A protein surface made of strands, loops and neighbouring helices poses a mixed chemical problem: its backbone groups need precisely placed hydrogen-bond partners, its aromatic and aliphatic side chains need nonpolar cover, and its charges need either water or a countercharge. The site examined here, on an EF-hand domain-containing protein from Chitinophagaceae, presented all of these to a nanobody (VHH).

Target sequence: MVTLTNRHLIITKNIIEKLFAGAAQVNWVYYANKKTILIASQHDDLFKSLHKTNMSMLKFKNSNGDRSISIEELLIDNNMDHTDRELPFTADEQMKILSINIA

Starting nanobody: QVQLQESGGGLVQAGGSLRLSCAASGSISSFYAAGWYRQAPGKQRELVAAILSDDKKNYANSVKGRFTISRDNAANTVYLQMNSLKPEDTAVYYCNVEKQLSRGSVNDYWGQGTQVTVSS

This is the structural model for those sequences.
Amino acid sequence: MVTLTNRHLIITKNIIEKLFAGAAQVNWVYYANKKTILIASQHDDLFKSLHKTNMSMLKFKNSNGDRSISIEELLIDNNMDHTDRELPFTADEQMKILSINIA
Amino acid sequence: QVQLQESGGGLVQAGGSLRLSCAASGSISSFYAAGWYRQAPGKQRELVAAILSDDKKNYANSVKGRFTISRDNAANTVYLQMNSLKPEDTAVYYCNVEKQLSRGSVNDYWGQGTQVTVSS
């Protein structure tokens, strides 16, 4: 599950383990024309080369192993709805990429 | 607003060649990345080749040595030269470009796709 909570993306443990196991940081890019965020592990060099990415720490959220990423600047800079909500997502386990719809 | 128009797909025998073209409705020298993706029936869309603004090129392992991506900024066109084609290359091929807005923020654009069919 992926949620927006207090201007953070909260990503549940099962997704983190499938896509980003062992990573302390992620690189991510925002697709403005489709309001979508793509996230890959700091170790995904192809993703980093294909995009001019933002880098964020995968902060610990809770004892259940959920992790958080601040997107406050993204929300402010793009004048976006920051209401706490569940977000639609797709996990590509082959490419190890998380796609999140933030609309 | 950027529109992409693909051409050059078709039916070809194994071992043959095709050249795909992707014409953009604006200057491609302003794009951070342009590339070709493909999707075979029942499979996820996959990257085939990308060319970056500094002319660095990336290829899927399955096509290295057989496919070449290039661009002509004066013609606003991205090319994919496909040599030594195999039946496994059969797919719809999509052109993609990413226009950088700011660090970490892009607009992406996609063509409608062109069918490539490689017969054995």

All structures and changes in binding were predicted by computation, and none was measured. Residues were numbered sequentially along each chain, without an antibody numbering scheme. A script made each candidate by substitution in the parent sequence, the best design at that point.

In the starting model, the nanobody's third binding loop, CDR3, lay along the target strand W28 to Y31. Binder G104 and V106 formed backbone hydrogen bonds with the target, while binder E98 hydrogen-bonded to target Y31 and H51. Binder Y32 in CDR1 and N58 in CDR2 met the adjacent target stretch from L46 to K52.

The first candidate, N107L/Y109T, was predicted to bind about as tightly as the parent sequence. In CDR3, leucine 107 gave up a hydrogen bond to the backbone of target N33 and rested against target A32 and N33, while binder D108 gained a hydrogen bond to N33. Threonine 109 lost only a glancing contact. These small exchanges may have balanced, and neither substitution was kept.

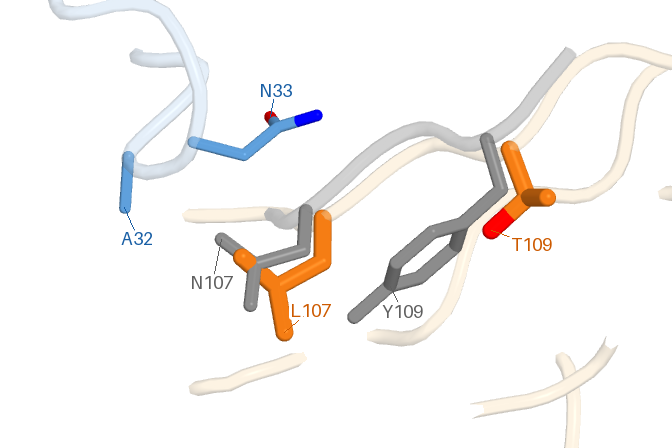
N107L/Y109T is shown beside target A32 and N33, with old side chains in gray, new ones in orange and target residues in blue. Only one of the repeated predictions is pictured each time, with dashes for its possible hydrogen bonds; a bond that most other predictions lack is treated as absent in the text.

With R103H/D108K, the nanobody was predicted to bind far more weakly. In the parent, R103 hydrogen-bonded to the backbone of target T53, and D108 lay against target Y31 and formed a salt bridge with target K34. The candidate could not be placed reliably, so its contacts were unknown. A lysine facing K34 would plausibly turn attraction into repulsion, although the histidine may also have contributed.

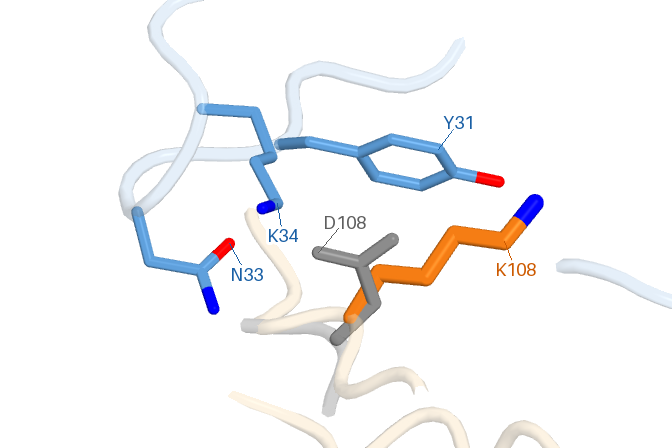
D108K is shown with target Y31, N33 and K34.

S105Y/N107L left predicted binding essentially unchanged. Serine 105 had only grazed the target, whereas tyrosine lay against the aromatic target residues W28 and Y30, and the backbone of binder R103 gained a hydrogen bond to target N54. Leucine 107 again lost the bond to target N33. The added contacts brought no net benefit in this pairing, and the parent sequence stood.

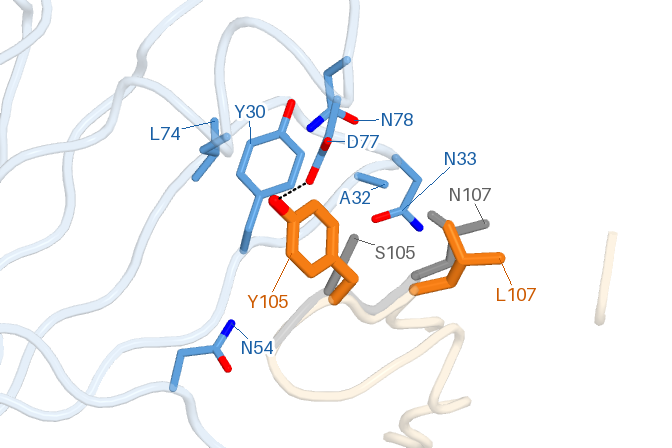
S105Y/N107L is shown among target Y30, A32, N33, N54, L74, D77 and N78.

The V106T/N107S candidate was predicted to bind more weakly. Threonine retained valine's backbone bonds to target Y30 and A32 and its contacts with target V29 and Y31, but put a hydroxyl in these largely nonpolar surroundings. Serine 107 still touched target N33 without bonding to its backbone. Either the cost of shielding a hydroxyl from water or the missing bond could have been responsible.

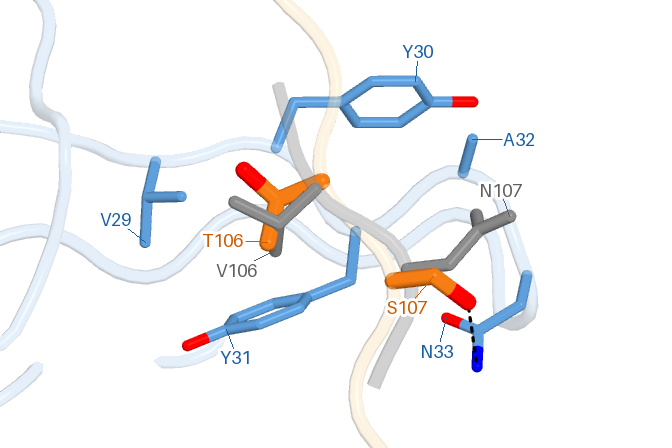
V106T/N107S is shown along target V29 to N33.

Y32R/Q100D gave a design predicted to bind more weakly. Binder Y32 had covered target L50, H51 and K52 and hydrogen-bonded to the backbone of target S49; arginine kept only the K52 contact. Aspartate 100, like glutamine, touched K52, but formed no salt bridge. Binder G104 also lost its backbone bonds to target Y30 and K52, suggesting that the disturbance had spread along CDR3.

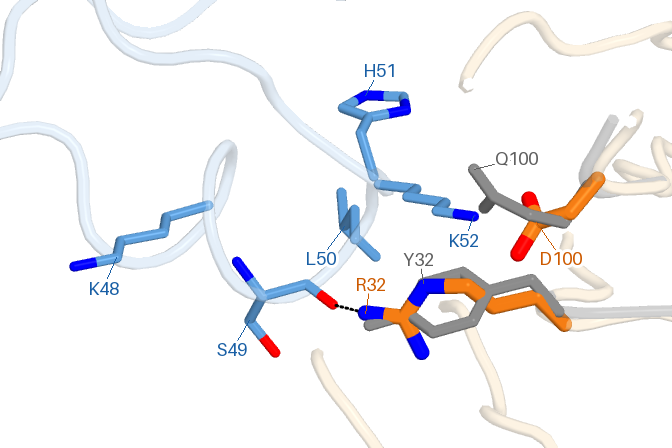
Y32R/Q100D is shown beside target K48 to K52.

The nanobody carrying R103K/V106I was predicted to bind more weakly. Lysine lost the arginine's hydrogen bond to target T53 and scarcely reached the surface. Isoleucine preserved valine's backbone bonds and its contacts with target V29 and Y31, so any penalty for its extra bulk was not evident from the contacts.

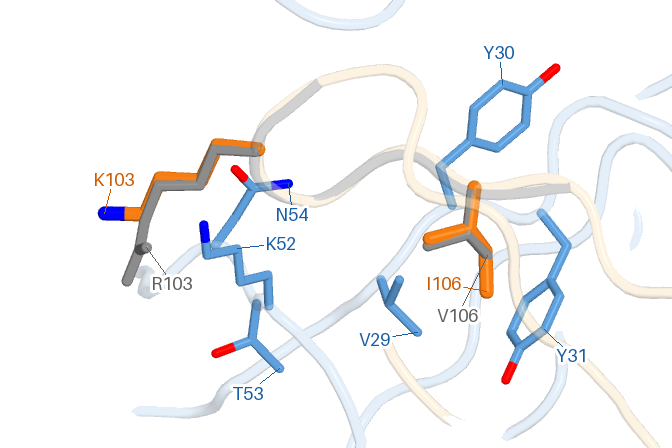
R103K/V106I is shown with target V29 to Y31 and K52 to N54.

Y32P/D108N was predicted to bind much more weakly, and no dependable arrangement of the complex emerged. Proline removed the ring that had covered target L50 to K52 and would constrain the CDR1 backbone. Asparagine preserved the approximate shape of aspartate but not the charge that paired with target K34. Both were plausible causes, and their effects could not be separated.

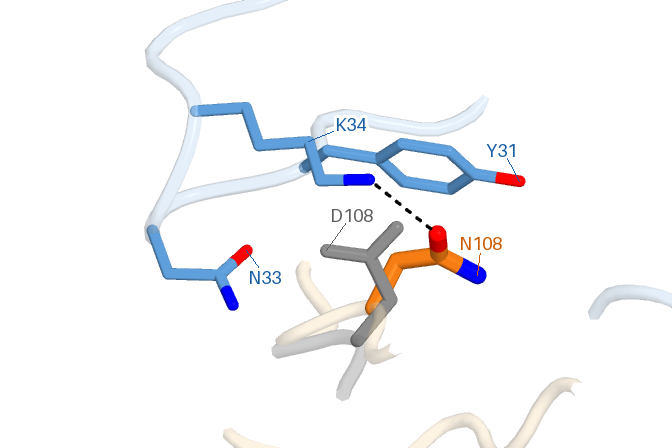
D108N is shown beside target Y31, N33 and K34.

For R103K/Y109F, predicted binding was about the same as for the parent sequence, which was retained. Lysine again gave up the bond to target T53, and phenylalanine, like tyrosine, only brushed target N33. The T53 bond therefore appeared dispensable, which pointed to V106I as the likelier liability in R103K/V106I.

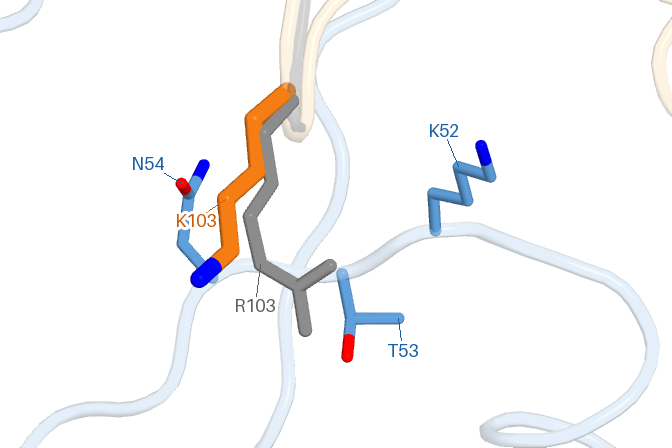
R103K is shown with target K52, T53 and N54.

The L52F/D108Y candidate was predicted to bind far more weakly. Binder L52 in CDR2 had made only marginal contact with target S49 and L50, whereas D108 had supplied the salt bridge to target K34, which tyrosine could not form. The model gave no trustworthy placement, as with the earlier replacements of D108. Loss of the acid was thus a reasonable explanation, though crowding by phenylalanine was not excluded.

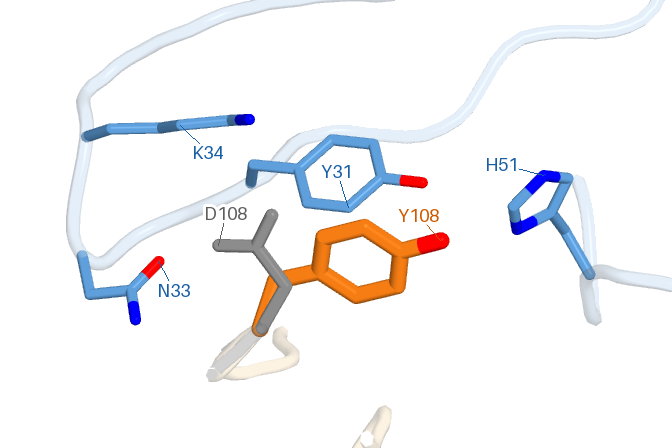
D108Y is laid onto the parent's pose beside target Y31, N33, K34 and H51.

G104R/V106W produced a nanobody predicted to bind much more weakly. Arginine 104 formed salt bridges with target E73 and D77, but the glycine's backbone bonds to target Y30 and K52 disappeared. Tryptophan 106 kept its backbone bonds while leaving target V29 for H51 and K52. Binder S105 gained a hydrogen bond to target N78, but binder Y32 lost its bond to target S49, and binder Q100 its contact with K52. The new charge pairs apparently could not compensate for a loop displaced by bulky side chains.

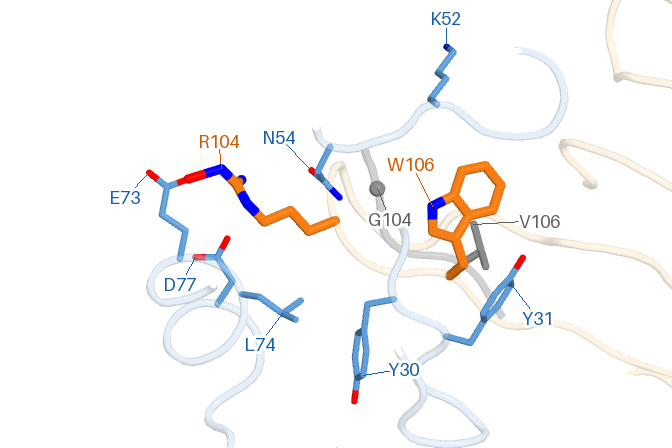
G104R/V106W is shown among target Y30, Y31, K52, N54, E73, L74 and D77.

With G104A/S105H, the nanobody was predicted to bind more tightly. Alanine preserved the backbone bonds to target Y30 and K52 and added contacts with target W28, T53 and N54. Histidine, reaching farther than serine, lay against target W28, Y30 and L74 and hydrogen-bonded to target N78. Elsewhere, binder N58 gained contact with target L50, and binder Y32 lost its bond to target S49. Together the substitutions seemed to fill space without disturbing the backbone pairing, and this candidate became the parent sequence.

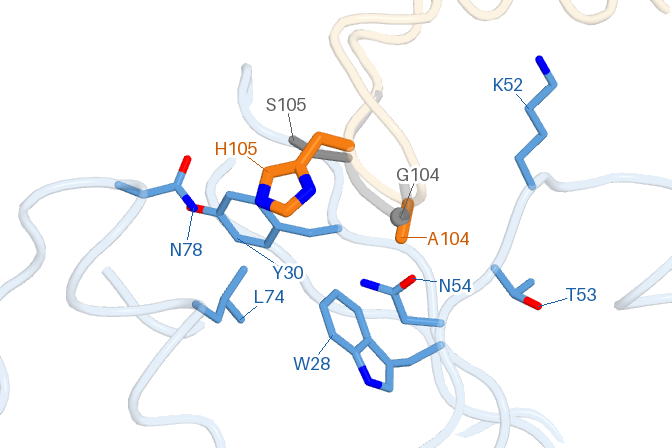
G104A/S105H is shown among target W28, Y30, K52, T53, N54, L74 and N78.

On this background, A33V/V106S was predicted to bind far more weakly. Serine 106 maintained the backbone bonds but lost contact with target V29, and binder H105 parted from target W28. Valine 33 in CDR1 settled against target L50, which binder N58 no longer touched. Hydrogen bonds gained by binder Y32 and Q44, to target S49 and A91 respectively, did not compensate. The result fitted a need for valine's nonpolar shape at 106, although A33V may have shared the blame.

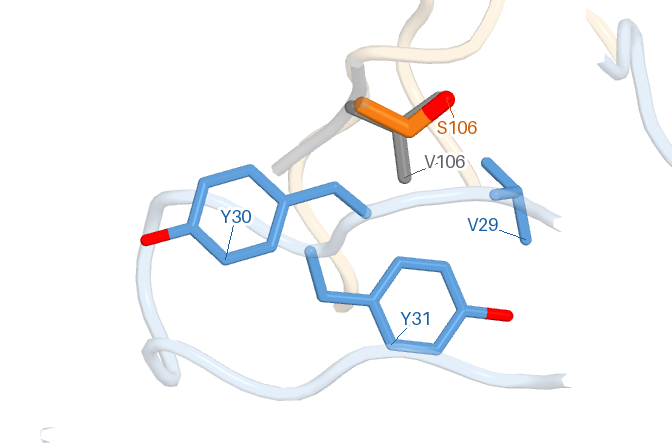
V106S is shown beside target V29, Y30 and Y31.

The A50G/Y109F candidate was predicted to bind much more weakly. Glycine 50 in CDR2 lost a faint contact with target L50, while position 109 still only skimmed target N33. The contacts did not explain so large an effect. Because Y109F had been tolerated earlier, A50G was the likelier cause, perhaps through looser packing within the nanobody.

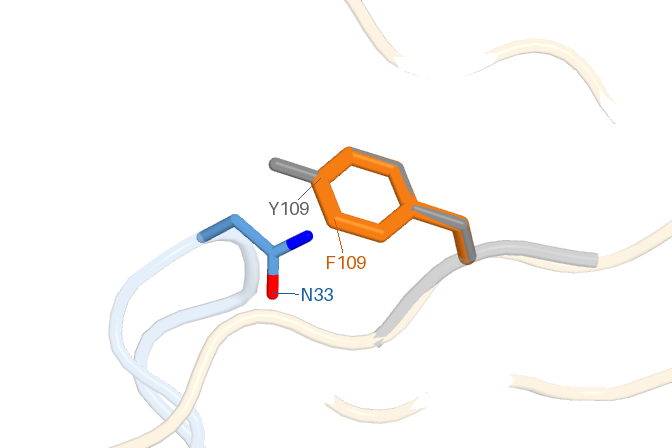
Y109F is shown beside target N33.

Q100L/H105Y gave a design predicted to bind more tightly. Leucine 100 kept the contact with target K52, whose long hydrocarbon stem may suit a nonpolar neighbour. Tyrosine 105 retained the contacts with target W28, Y30 and L74, extended to target D77, and hydrogen-bonded to that acid in place of N78. Framework residue L47 of the binder now met target L50, and binder R103 lay against K52 despite their like charges. Both substitutions were carried forward, their separate contributions unresolved.

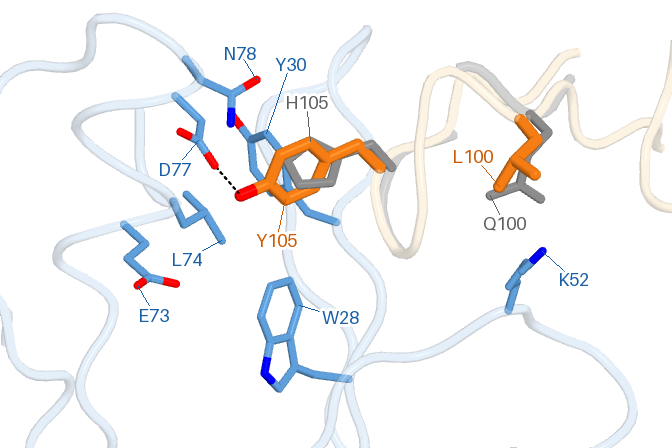
Q100L/H105Y is shown among target W28, Y30, K52, E73, L74, D77 and N78.

The nanobody carrying Y32H/D108Y was predicted to bind far more weakly, and its position on the target was uncertain. Histidine offered a smaller, more polar ring where binder Y32 had rested on target H51 and K52. Tyrosine 108 once more removed the countercharge to target K34, a loss common to all the candidates that could not be placed.

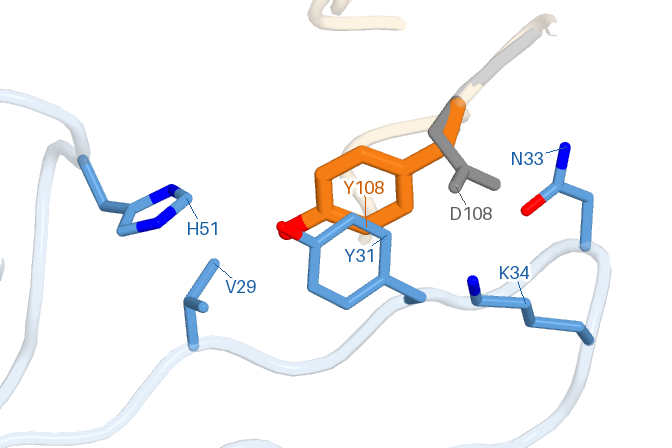
D108Y is shown with target V29, Y31, N33, K34 and H51.

Y32F/L101Y was predicted to bind more weakly. Phenylalanine 32 kept the contacts with target H51 and K52, and tyrosine 101 made fuller contact with target A32 than leucine had. Binder R103 exchanged its packing against K52 and its bond to target T53 for a backbone bond to K52, while binder A104 gained one to target N54. These mixed changes offered no clear explanation, and the candidate was set aside.

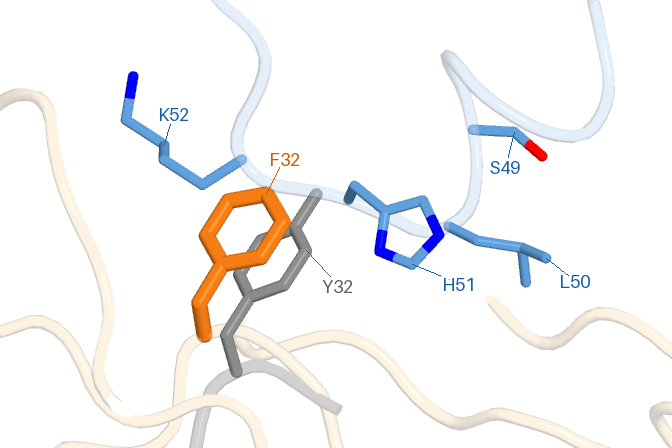
Y32F is shown beside target S49 to K52.

The best design overall carried Q100L/G104A/S105Y. Its interface was modelled with confidence, and it was predicted to bind far more tightly than the starting nanobody.

Final sequence: QVQLQESGGGLVQAGGSLRLSCAASGSISSFYAAGWYRQAPGKQRELVAAILSDDKKNYANSVKGRFTISRDNAANTVYLQMNSLKPEDTAVYYCNVEKLLSRAYVNDYWGQGTQVTVSS

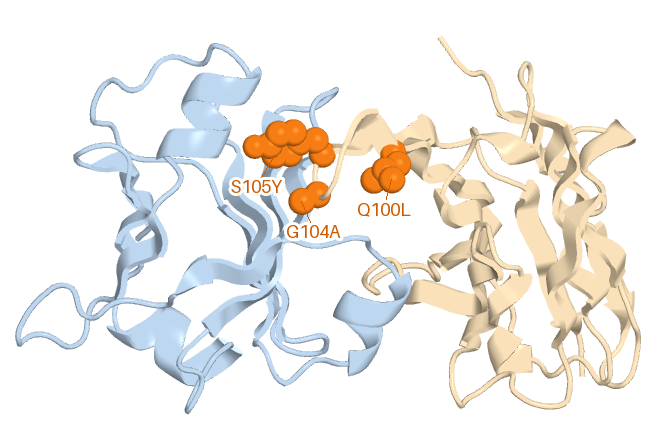
The final complex is shown with the target in pale blue, the binder in pale orange and the side chains that differ from the start as orange spheres.

Because substitutions always came in pairs, preferences at single positions remained inferences. The predictions favoured a CDR3 whose backbone paired with target Y30, A32 and K52 through binder positions 104 and 106. Position 104 suited a small residue, with alanine adding packing, and 106 suited valine against target V29 and Y31. An aromatic residue at 105, covering target W28, Y30 and L74 and hydrogen-bonding to D77 or N78, was favoured alongside A104, although tyrosine brought no gain alongside G104 and L107. Aspartate at 108 was preferred opposite target K34.

Around this core, the favoured binder kept Y32 against target H51 and K52, E98 bonded to target Y31 and H51, and alanine at 50, and placed leucine at 100. Binder positions 103, 107 and 109 tolerated some variation. The predictions argued against removing the acid at 108, replacing the tyrosine at 32, putting a larger or more polar residue at 106, or gaining salt bridges from 104 at the expense of its backbone hydrogen bonds.